# Changing an antibody's interface with a Roadblock/LC7 protein

The target was a Roadblock/LC7 domain-containing protein from a Myxococcales bacterium. The site spanned its N-terminus, several strands and loops, and its C-terminal helix and tail.

Target sequence: MSLDSTLAEFMSAGSGILGVALMDGDGIPIAETTQPEAGALLPEGEMSTLAVEFERVLGEADKAADAVVGGPLRETQIFMARFSLFFTRVADGLTLVVALEPNGNLGKARYLIRRKILDIREEIEVPQQLIAD

Starting antibody Fv: VH: QVQLQQPGSELVRPGASVKLSCKASGYTSTSRLFHWVKQRPGQGLEWIGNIFEDFKYTNYNEKFKRKATLTVDTSSNTAYMELSSLTSEDSAVYFCTVTPIDYWGQGTSVTVSS VL: DVVMTQTPLSLPVSLGDQASISCRSSQSRLDAFGEYNLHWYLQKPGQSPKLLIYKVSNRASGVPDRFSGSGSGTDFTLKISRVEAEDLGVYFCSQGTFSSVTFGGGTKLEIK

This is the structural model for those sequences.
């Protein structure tokens, strides 16, 4: 599996996805990809500003979750007037961010996110000897 | 099966640098997370850092940020760790592993001596 | 960073004895999927470490039933129901994230 190819598959799905990024535990993007026309909706046509700004918000939500003994956040969805953001934990310290246009196919986007998360987790967290040759 | 090949030993002078290699084979995927681990004689394991092959994205244990530099050559499937400004405290066995930390190389024994 | 503390540092046993090794972390590292990424390794003399138990309680391939792992929160335990000669060596626990891994200090299992 390649992370570049994984991110590219989001962009080819035709679901209204504006962009996708993979960010570390400090909100720093490891990789990102956007549609050519994302500049009309995303700040500077980039995912990096979104990831950094909202990582601070997610940090506060994590603190609240801890205070109520809810455990770490798994998913957060934020619907705004110009686009929506989907934050999904891939592994401890690694978060997938997807930006969706307001009229995008929400169901298809959620399905794709779930499938890609499972693929990535199998490569990162499962010992290699448990994956059949 | 995943296999990690490391050279057996390196003899280096104090103040010099050494670049250790870890050649991987047996993969079905190109996205791998290589880890490096230090073990001094009679002591425990210390995680040095990792590098994600796909984006060459790195993480370092703070203790080793000024000591180690991790790189990877995806065309040869070889991870590298360069250790700089060597002292006797750097004499150790250095293992490479891949995520999950299950496949280990045999380790390279680095000896720093005048 | 999480500190991993193993006890005991040395565990002398007779063959056939039960052995128990503790690994404690300075804080709980439950991940977003309700799992602990805590693993156990055995390093035999002159060899690389080998995975025994992953994610607290799952035995790696080829690991005998006499090895079991348990725990949650900050307290984790590896048990060997009947120690055999091939079990001798140094045991390490580990816990970590994508970006940071910590090992315990090790427990040497040895014959009395």
């Amino acid at each position: 599996m390649s992370l570049d190819s994984t991110l590219a598959e989001f962009m080819s799905a035709g679901s209204g996805i504006l962009g996708v990024a993979l960010m570390d535990g400090d909100g720093i993007p490891i990789a990102e990809t956007t549609q050519p026309e994302a500049g009309a909706l995303l700040p500077e046509g980039e995912m990096s500003t979104l990831a950094v700004e909202f990582e601070r918000v997610l940090g506060e939500a994590d603190k609240a979750a801890d205070a109520v003994v809810g455990g770490p956040l798994r998913e957060t969805q934020i619907f705004m007037a110009r686009f929506s953001l989907f934050f999904t934990r891939v592994a401890d310290g690694l978060t997938l961010v997807v930006a969706l246009e307001p009229n995008g196919n929400l169901g298809k986007a959620r399905y794709l996110i779930r499938r890609k998360i499972l693929d990535i987790r199998e490569e990162i967290e499962v010992p290699q000897q448990l994956i059949a040759d | 099966q995943v296999q990690l090949q490391q050279p057996g030993s390196e003899l280096v002078r104090p103040g010099a640098s050494v670049k250790l290699s870890c050649k991987a084979s047996g993969y079905t995927s190109t996205s791998r997370l290589f880890h490096w681990v230090k073990q001094r004689p009679g002591q425990g394991l210390e995680w040095i850092g990792n590098i994600f092959e796909d984006f060459k994205y790195t993480n370092y244990n703070e203790k080793f940020k000024r000591k180690a530099t991790l790189t990877v050559d995806t065309s040869s499937n070889t991870a590298y760790m360069e250790l700089s400004s060597l002292t006797s405290e750097d004499s150790a066995v250095y293992f490479c592993t891949v995520t999950p930390i299950d496949y280990w190389g045999q380790g390279t024994s680095v000896t720093v001596s005048s | 960073d999480v500190v991993m503390t193993q006890t005991p540092l040395s565990l002398p046993v007779s063959l056939g004895d039960q052995a128990s090794i503790s690994c404690r972390s300075s804080q709980s590292r439950l991940d977003a999927f309700g799992e602990y990424n805590l693993h156990w390794y055995l390093q035999k003399p002159g060899q690389s470490p080998k995975l025994l138990i992953y994610k607290v309680s799952n035995r790696a391939s080829g690991v005998p039933d006499r090895f079991s792992g348990s725990g949650s929160g900050t307290d984790f335990t590896l048990k060997i129901s009947r120690v055999e000669a091939e079990d001798l060596g140094v045991y390490f626990c580990s816990q970590g994230t994508f970006s940071s891994v910590t090992f315990g200090g090790g427990t040497k299992l040895e014959i009395k």

Numbering runs sequentially along each chain. All structures and outcomes were computed, and none was confirmed by experiment. Each design was built on, and compared with, the best design so far.

## Design 1

The changes were heavy-chain Asp54Tyr and Asp102Trp, and light-chain Arg29Met. Asp54 had hydrogen-bonded to the backbone of target Leu3, Asp102 had rested on target Pro127, and Arg29 had paired with target Asp92.

Together they were predicted to be harmful. No reliable pose emerged, perhaps because hydrophobic side chains could not replace those polar interactions.

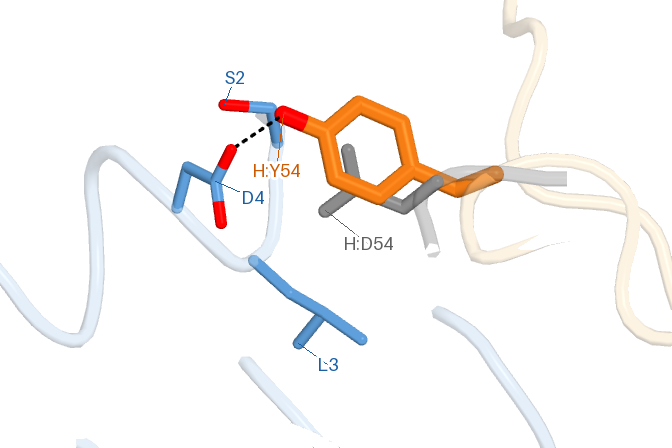
Heavy-chain Asp54Tyr beside target Ser2, Leu3 and Asp4, with the old side chain gray, the new one orange and the target blue. Dashes in these pictures mark polar contacts in a single prediction; some don't hold up in repeat predictions, and the text doesn't count them.

## Design 2

Heavy-chain Asp54Ser, at the target's N-terminus, accompanied light-chain Ala32Ser and Phe33Asp. Ala32 and Phe33 had both packed against target Arg74 and Arg89, with Phe33 also reaching Val90 and Arg121.

By the model, binding became far less likely, and the antibody's placement was uncertain. Aspartate might seem to suit arginines, but losing the ring's broad packing surface may have mattered more.

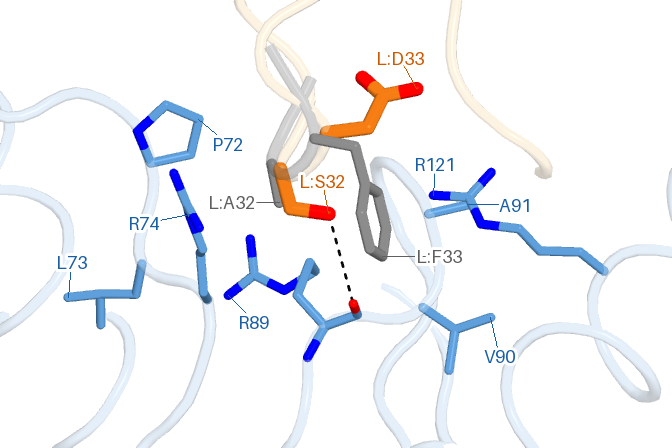
Light-chain Ala32Ser and Phe33Asp near target Arg74, Arg89, Val90 and Arg121.

## Design 3

Heavy-chain Asp102Leu replaced a contact with target Pro127, while light-chain Asp31Met removed a negative charge near target Glu125.

The pair was predicted to be very harmful. Relieving the apparent repulsion was not enough, and no dependable pose explained why.

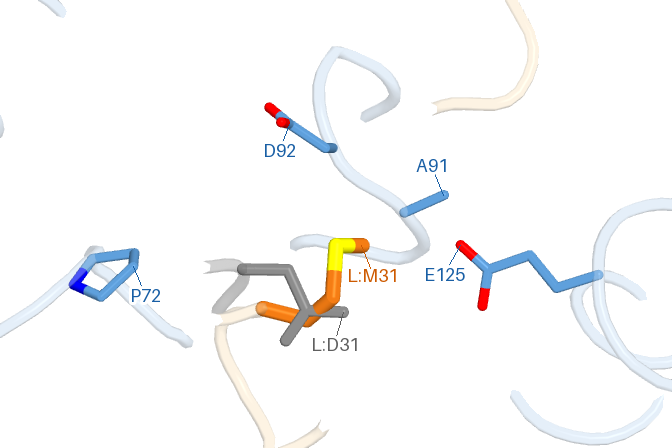
Light-chain Asp31Met near target Pro72, Asp92 and Glu125.

## Design 4

Next came heavy-chain Ser31Asn and Pro100Asp. Ser31 had hydrogen-bonded to the backbone of target Met1 and Leu3, and Pro100 had lain against target Val126 and Pro127.

This design was less likely to bind, by the model, which could not place it confidently. A carboxylate may have been a poor match for proline's nonpolar neighbors.

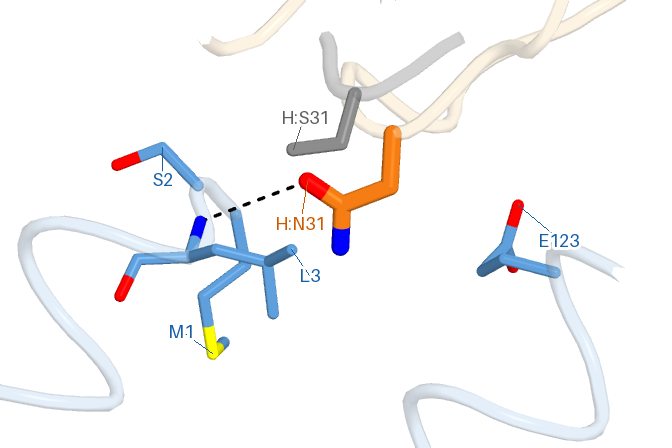
Heavy-chain Ser31Asn beside target Met1, Ser2, Leu3 and Glu123.

## Design 5

Heavy-chain Asp54Glu lengthened the acid bonded to target Leu3. Light-chain Ser99Gln replaced a residue without stable target contact.

The changes were predicted to be helpful and were kept. Glu54 added hydrogen bonds to target Ser2 and the Asp4 backbone, despite Asp4's nearby negative charge. Gln99 bonded to target Asp24 and the Gly25 backbone. Extra reach probably helped, though neither change was tested alone.

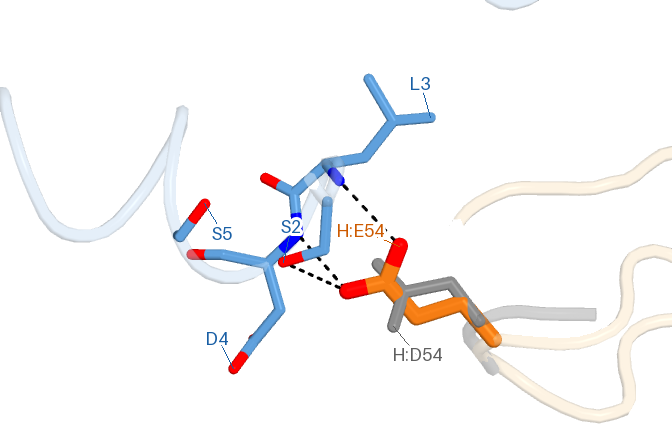
Heavy-chain Asp54Glu beside target Ser2, Leu3, Asp4 and Ser5.

## Design 6

Three histidines entered: heavy-chain Ser31His, and light-chain Arg59His and Phe98His. Ser31 had bonded to target Leu3 and Glu123, while Arg59 had no regular partner. Phe98 had packed against target Ile30 and Leu94.

Predicted harm was large, and no trustworthy pose remained. A more polar ring may have suited that hydrophobic patch poorly.

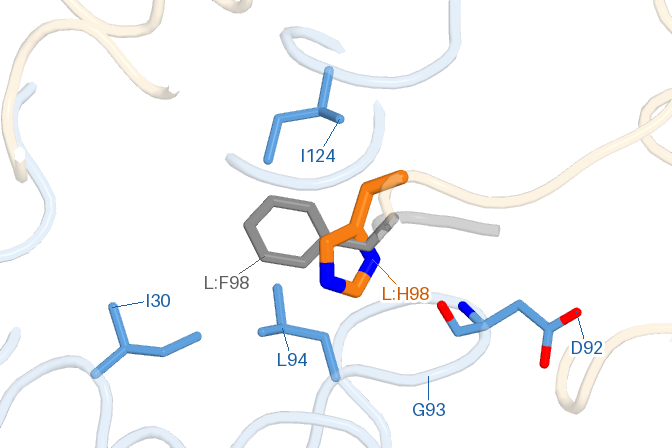
Light-chain Phe98His near target Ile30, Leu94 and Ile124.

## Design 7

This design combined heavy-chain Ser29Arg and Pro100Phe with light-chain Tyr54Arg. Ser29 had grazed target Met1 and Glu123, Pro100 had covered target Glu125 through Pro127, and Tyr54 had touched target Leu130.

The model made binding less likely. Heavy-chain Arg29 gained a salt bridge to target Glu122, but Phe100 retained only Glu125 and Arg54 merely brushed the tail. Lost packing plausibly outweighed the new charge pair.

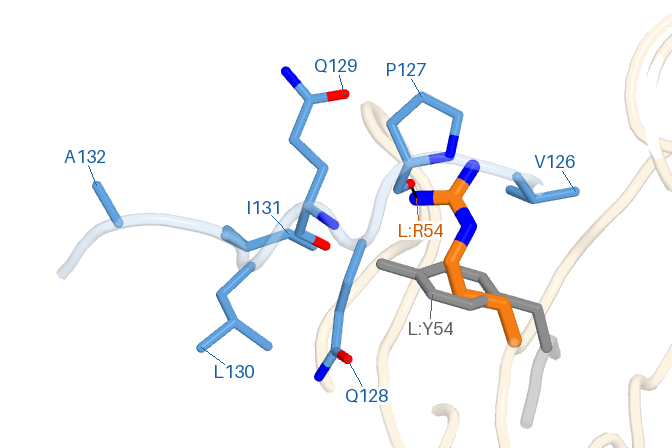
Light-chain Tyr54Arg along the target tail from Val126 to Ala132.

## Design 8

Light-chain Asp31His and Ser61Asp altered peripheral residues. Asp31 had skimmed target Pro72 and Asp92, and Ser61 had lacked a consistent contact.

They were predicted to be harmful. His31 met target Ala91 and Asp61 found no partner, while light-chain Phe33 lost target Arg89 and Val90. Disturbing that neighbor may have been the cost.

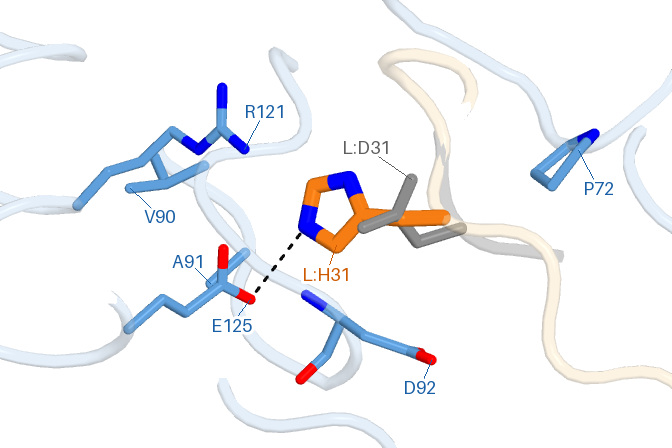
Light-chain Asp31His near target Val90, Ala91, Asp92 and Arg121.

## Design 9

Light-chain Tyr54Ser and Phe98Asp removed rings that had rested on target Leu130 and on target Ile30 and Leu94, respectively.

Binding was much less likely, by the model, with no convincing pose. As in Design 6, a polar residue at 98 probably sacrificed hydrophobic packing, although Tyr54Ser could share the blame.

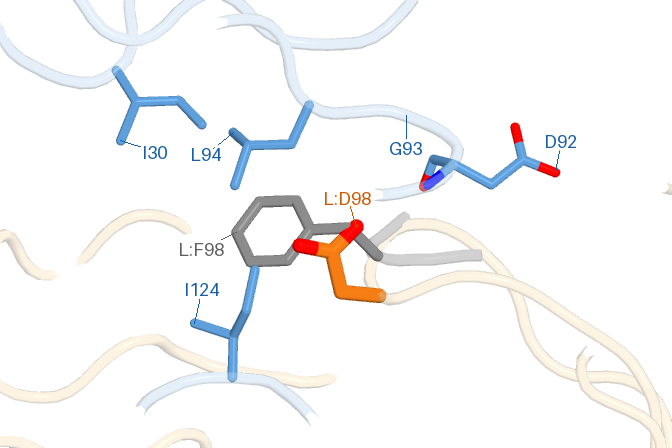
Light-chain Phe98Asp, overlaid on the earlier design's pose, near target Ile30, Leu94 and Ile124.

## Design 10

Heavy-chain Pro100Arg and Asp102Ile joined light-chain Ser61Met. Pro100 and Asp102 had both touched target Pro127, while Ser61 had made no lasting contact.

The combination was predicted to be harmful. Arg100 lay against target Ile124 and Glu125, Ile102 met Val126, and Met61 only grazed the tail. Both heavy-chain positions had left Pro127, suggesting a poorer fit.

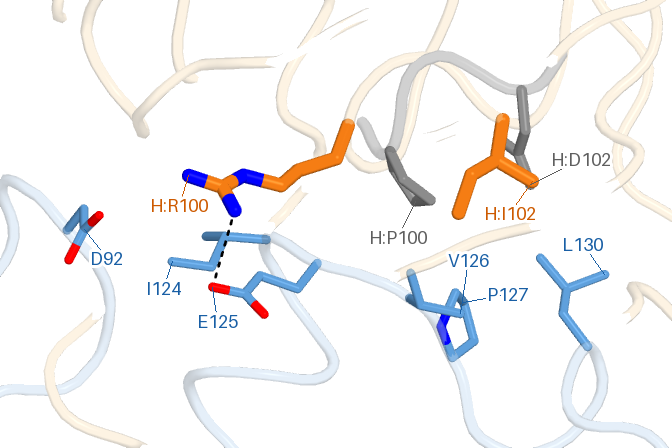
Heavy-chain Pro100Arg and Asp102Ile beside target Ile124 through Pro127.

## Design 11

Heavy-chain Glu54Arg reversed the charge bonded to target Ser2, Leu3 and Asp4. Light-chain Gln99Asn shortened the amide reaching target Asp24 and Gly25.

By the model, this design was far less likely to bind, and its pose was unresolved. Arginine could attract Asp4 but cannot accept hydrogen bonds from backbone amides, and asparagine may have fallen short.

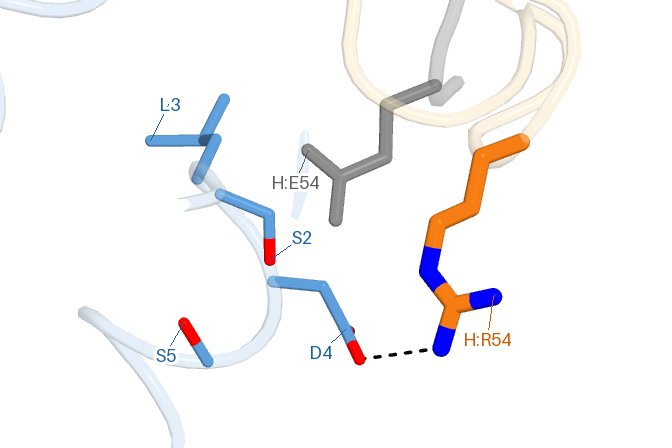
Heavy-chain Glu54Arg beside target Ser2, Leu3, Asp4 and Ser5.

## Design 12

Light-chain Phe33Tyr added a hydroxyl to the ring against target Arg74, Arg89, Val90 and Arg121. Light-chain Ala60Phe enlarged a residue with no persistent contact.

Binding became more likely, by the model, and both changes were carried forward. Tyr33 kept the arginines, traded Val90 for Ile117 and hydrogen-bonded to the Arg89 backbone. Phe60 reached target Pro127 and Gln129, and light-chain Asp31 gained a salt bridge to target Arg121. Either change could have supplied the gain.

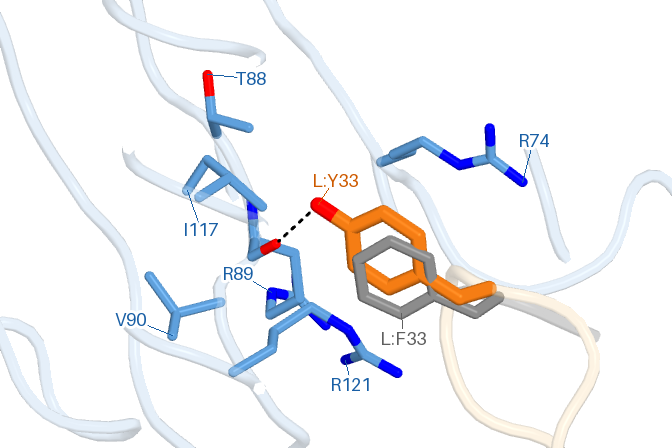
Light-chain Phe33Tyr among target Arg74, Arg89, Val90, Ile117 and Arg121.

## Design 13

Heavy-chain Thr28Glu and Val98Tyr came with light-chain Asp31Arg. Thr28 had brushed target Met1 and Ala132, Val98 had no steady partner, and Asp31 had paired with target Arg121.

The prediction was strongly harmful. Glu28 held no contact and Tyr98 scarcely reached target Gln128. Arg31 lay against target Asp92, the Arg121 pairing vanished, and light-chain Tyr33 lost its packing on target Arg89. As in Design 8, replacing Asp31 may have unsettled the neighboring ring.

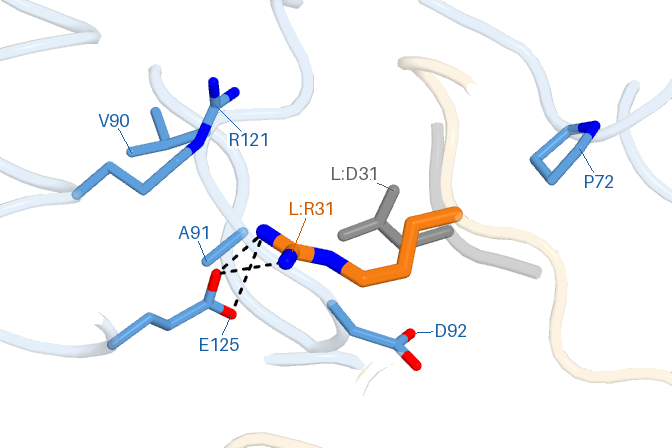
Light-chain Asp31Arg near target Asp92, Arg121 and Glu125.

## Design 14

Light-chain Arg29Tyr replaced the salt-bridge partner of target Asp92. Light-chain Tyr33Phe removed the hydroxyl from the residue bonded to target Arg89's backbone.

These changes were predicted to be harmful. Tyr29 found no stable partner, and Phe33 kept its packing without the hydrogen bond. Either polar loss could explain the decline.

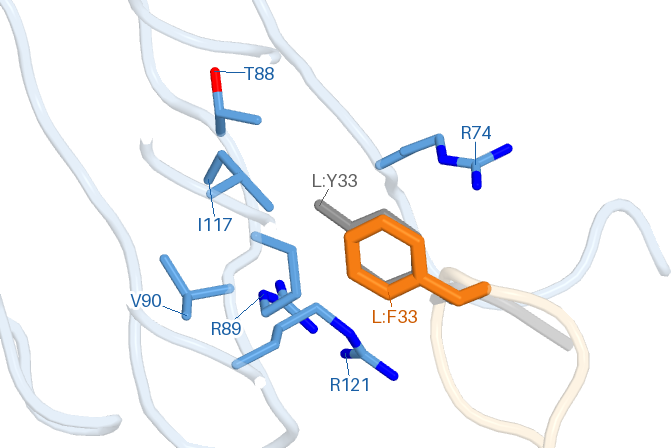
Light-chain Tyr33Phe among target Arg74, Arg89, Ile117 and Arg121.

## Design 15

Heavy-chain Pro100Gln accompanied light-chain Leu30Lys and Ala32Trp. Pro100 had packed along target Glu125 through Pro127, Leu30 had skimmed target Pro72, and Ala32 had nestled against target Arg74 and Arg89.

The model made binding much less likely and settled on no clear pose. Tryptophan may have crowded the arginines, and proline's packing was probably lost again.

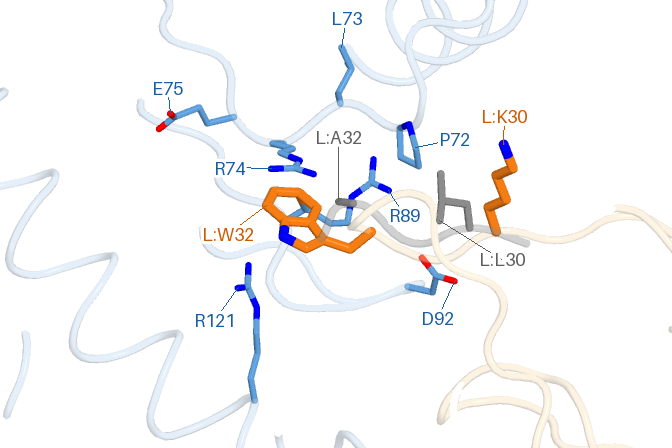
Light-chain Ala32Trp and Leu30Lys near target Pro72, Arg74 and Arg89.

## Design 16

The changes were heavy-chain Glu53Ala and Thr99Asn, and light-chain Val56Ala. Only Thr99 had a stable contact, packing against target Ile124.

The set was predicted to be helpful and was kept. Asn99 hydrogen-bonded to the Ile124 backbone, and heavy-chain Tyr103 gained packing on target Gln128 and Leu130, although light-chain Asp31 lost its salt bridge. The new bond was a plausible cause, but the alanines, still without contacts, may have acted indirectly.

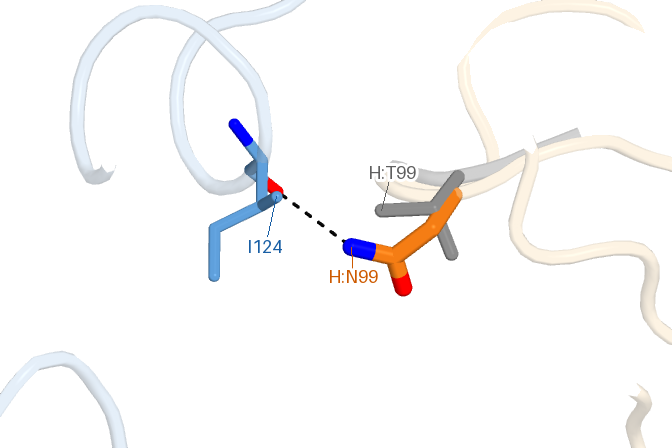
Heavy-chain Thr99Asn beside target Ile124.

## What the predictions favor

Design 16 was the best overall, with a confidently modelled interface, and was predicted to be far more likely to bind than the start. It carried heavy-chain Glu53Ala, Asp54Glu and Thr99Asn, and light-chain Phe33Tyr, Val56Ala, Ala60Phe and Ser99Gln.

Final sequence: VH: QVQLQQPGSELVRPGASVKLSCKASGYTSTSRLFHWVKQRPGQGLEWIGNIFAEFKYTNYNEKFKRKATLTVDTSSNTAYMELSSLTSEDSAVYFCTVNPIDYWGQGTSVTVSS VL: DVVMTQTPLSLPVSLGDQASISCRSSQSRLDAYGEYNLHWYLQKPGQSPKLLIYKASNRFSGVPDRFSGSGSGTDFTLKISRVEAEDLGVYFCSQGTFQSVTFGGGTKLEIK

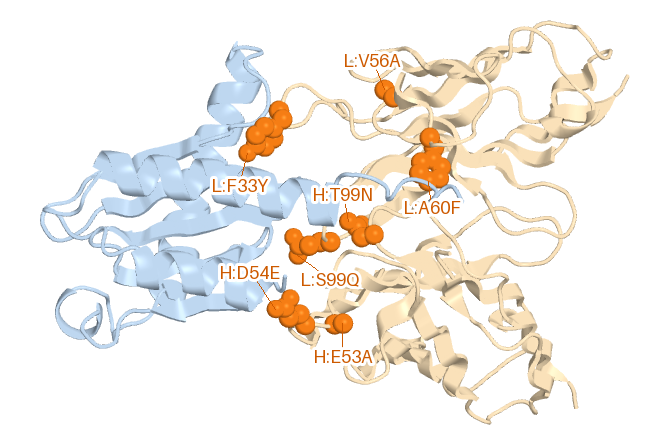
The final complex, with the target pale blue, the antibody pale orange and changed side chains as orange spheres.

The predictions favored polar side chains able to reach the target's backbone: heavy-chain Glu54 at Leu3 and Asp4, heavy-chain Asn99 at Ile124, and light-chain Gln99 at Gly25. They also favored aromatic packing, with light-chain Phe98 on target Ile30 and Leu94, and light-chain Tyr33 against the target's arginines beside a small Ala32. The tail around target Pro127 suited heavy-chain Pro100 and Asp102, with light-chain Tyr54 and Phe60.

Because changes came in groups, these preferences remain inferences. They argue against swapping interface rings for small or charged residues, replacing heavy-chain Pro100, or removing heavy-chain Glu54 or light-chain Asp31 merely because a target acid lies nearby.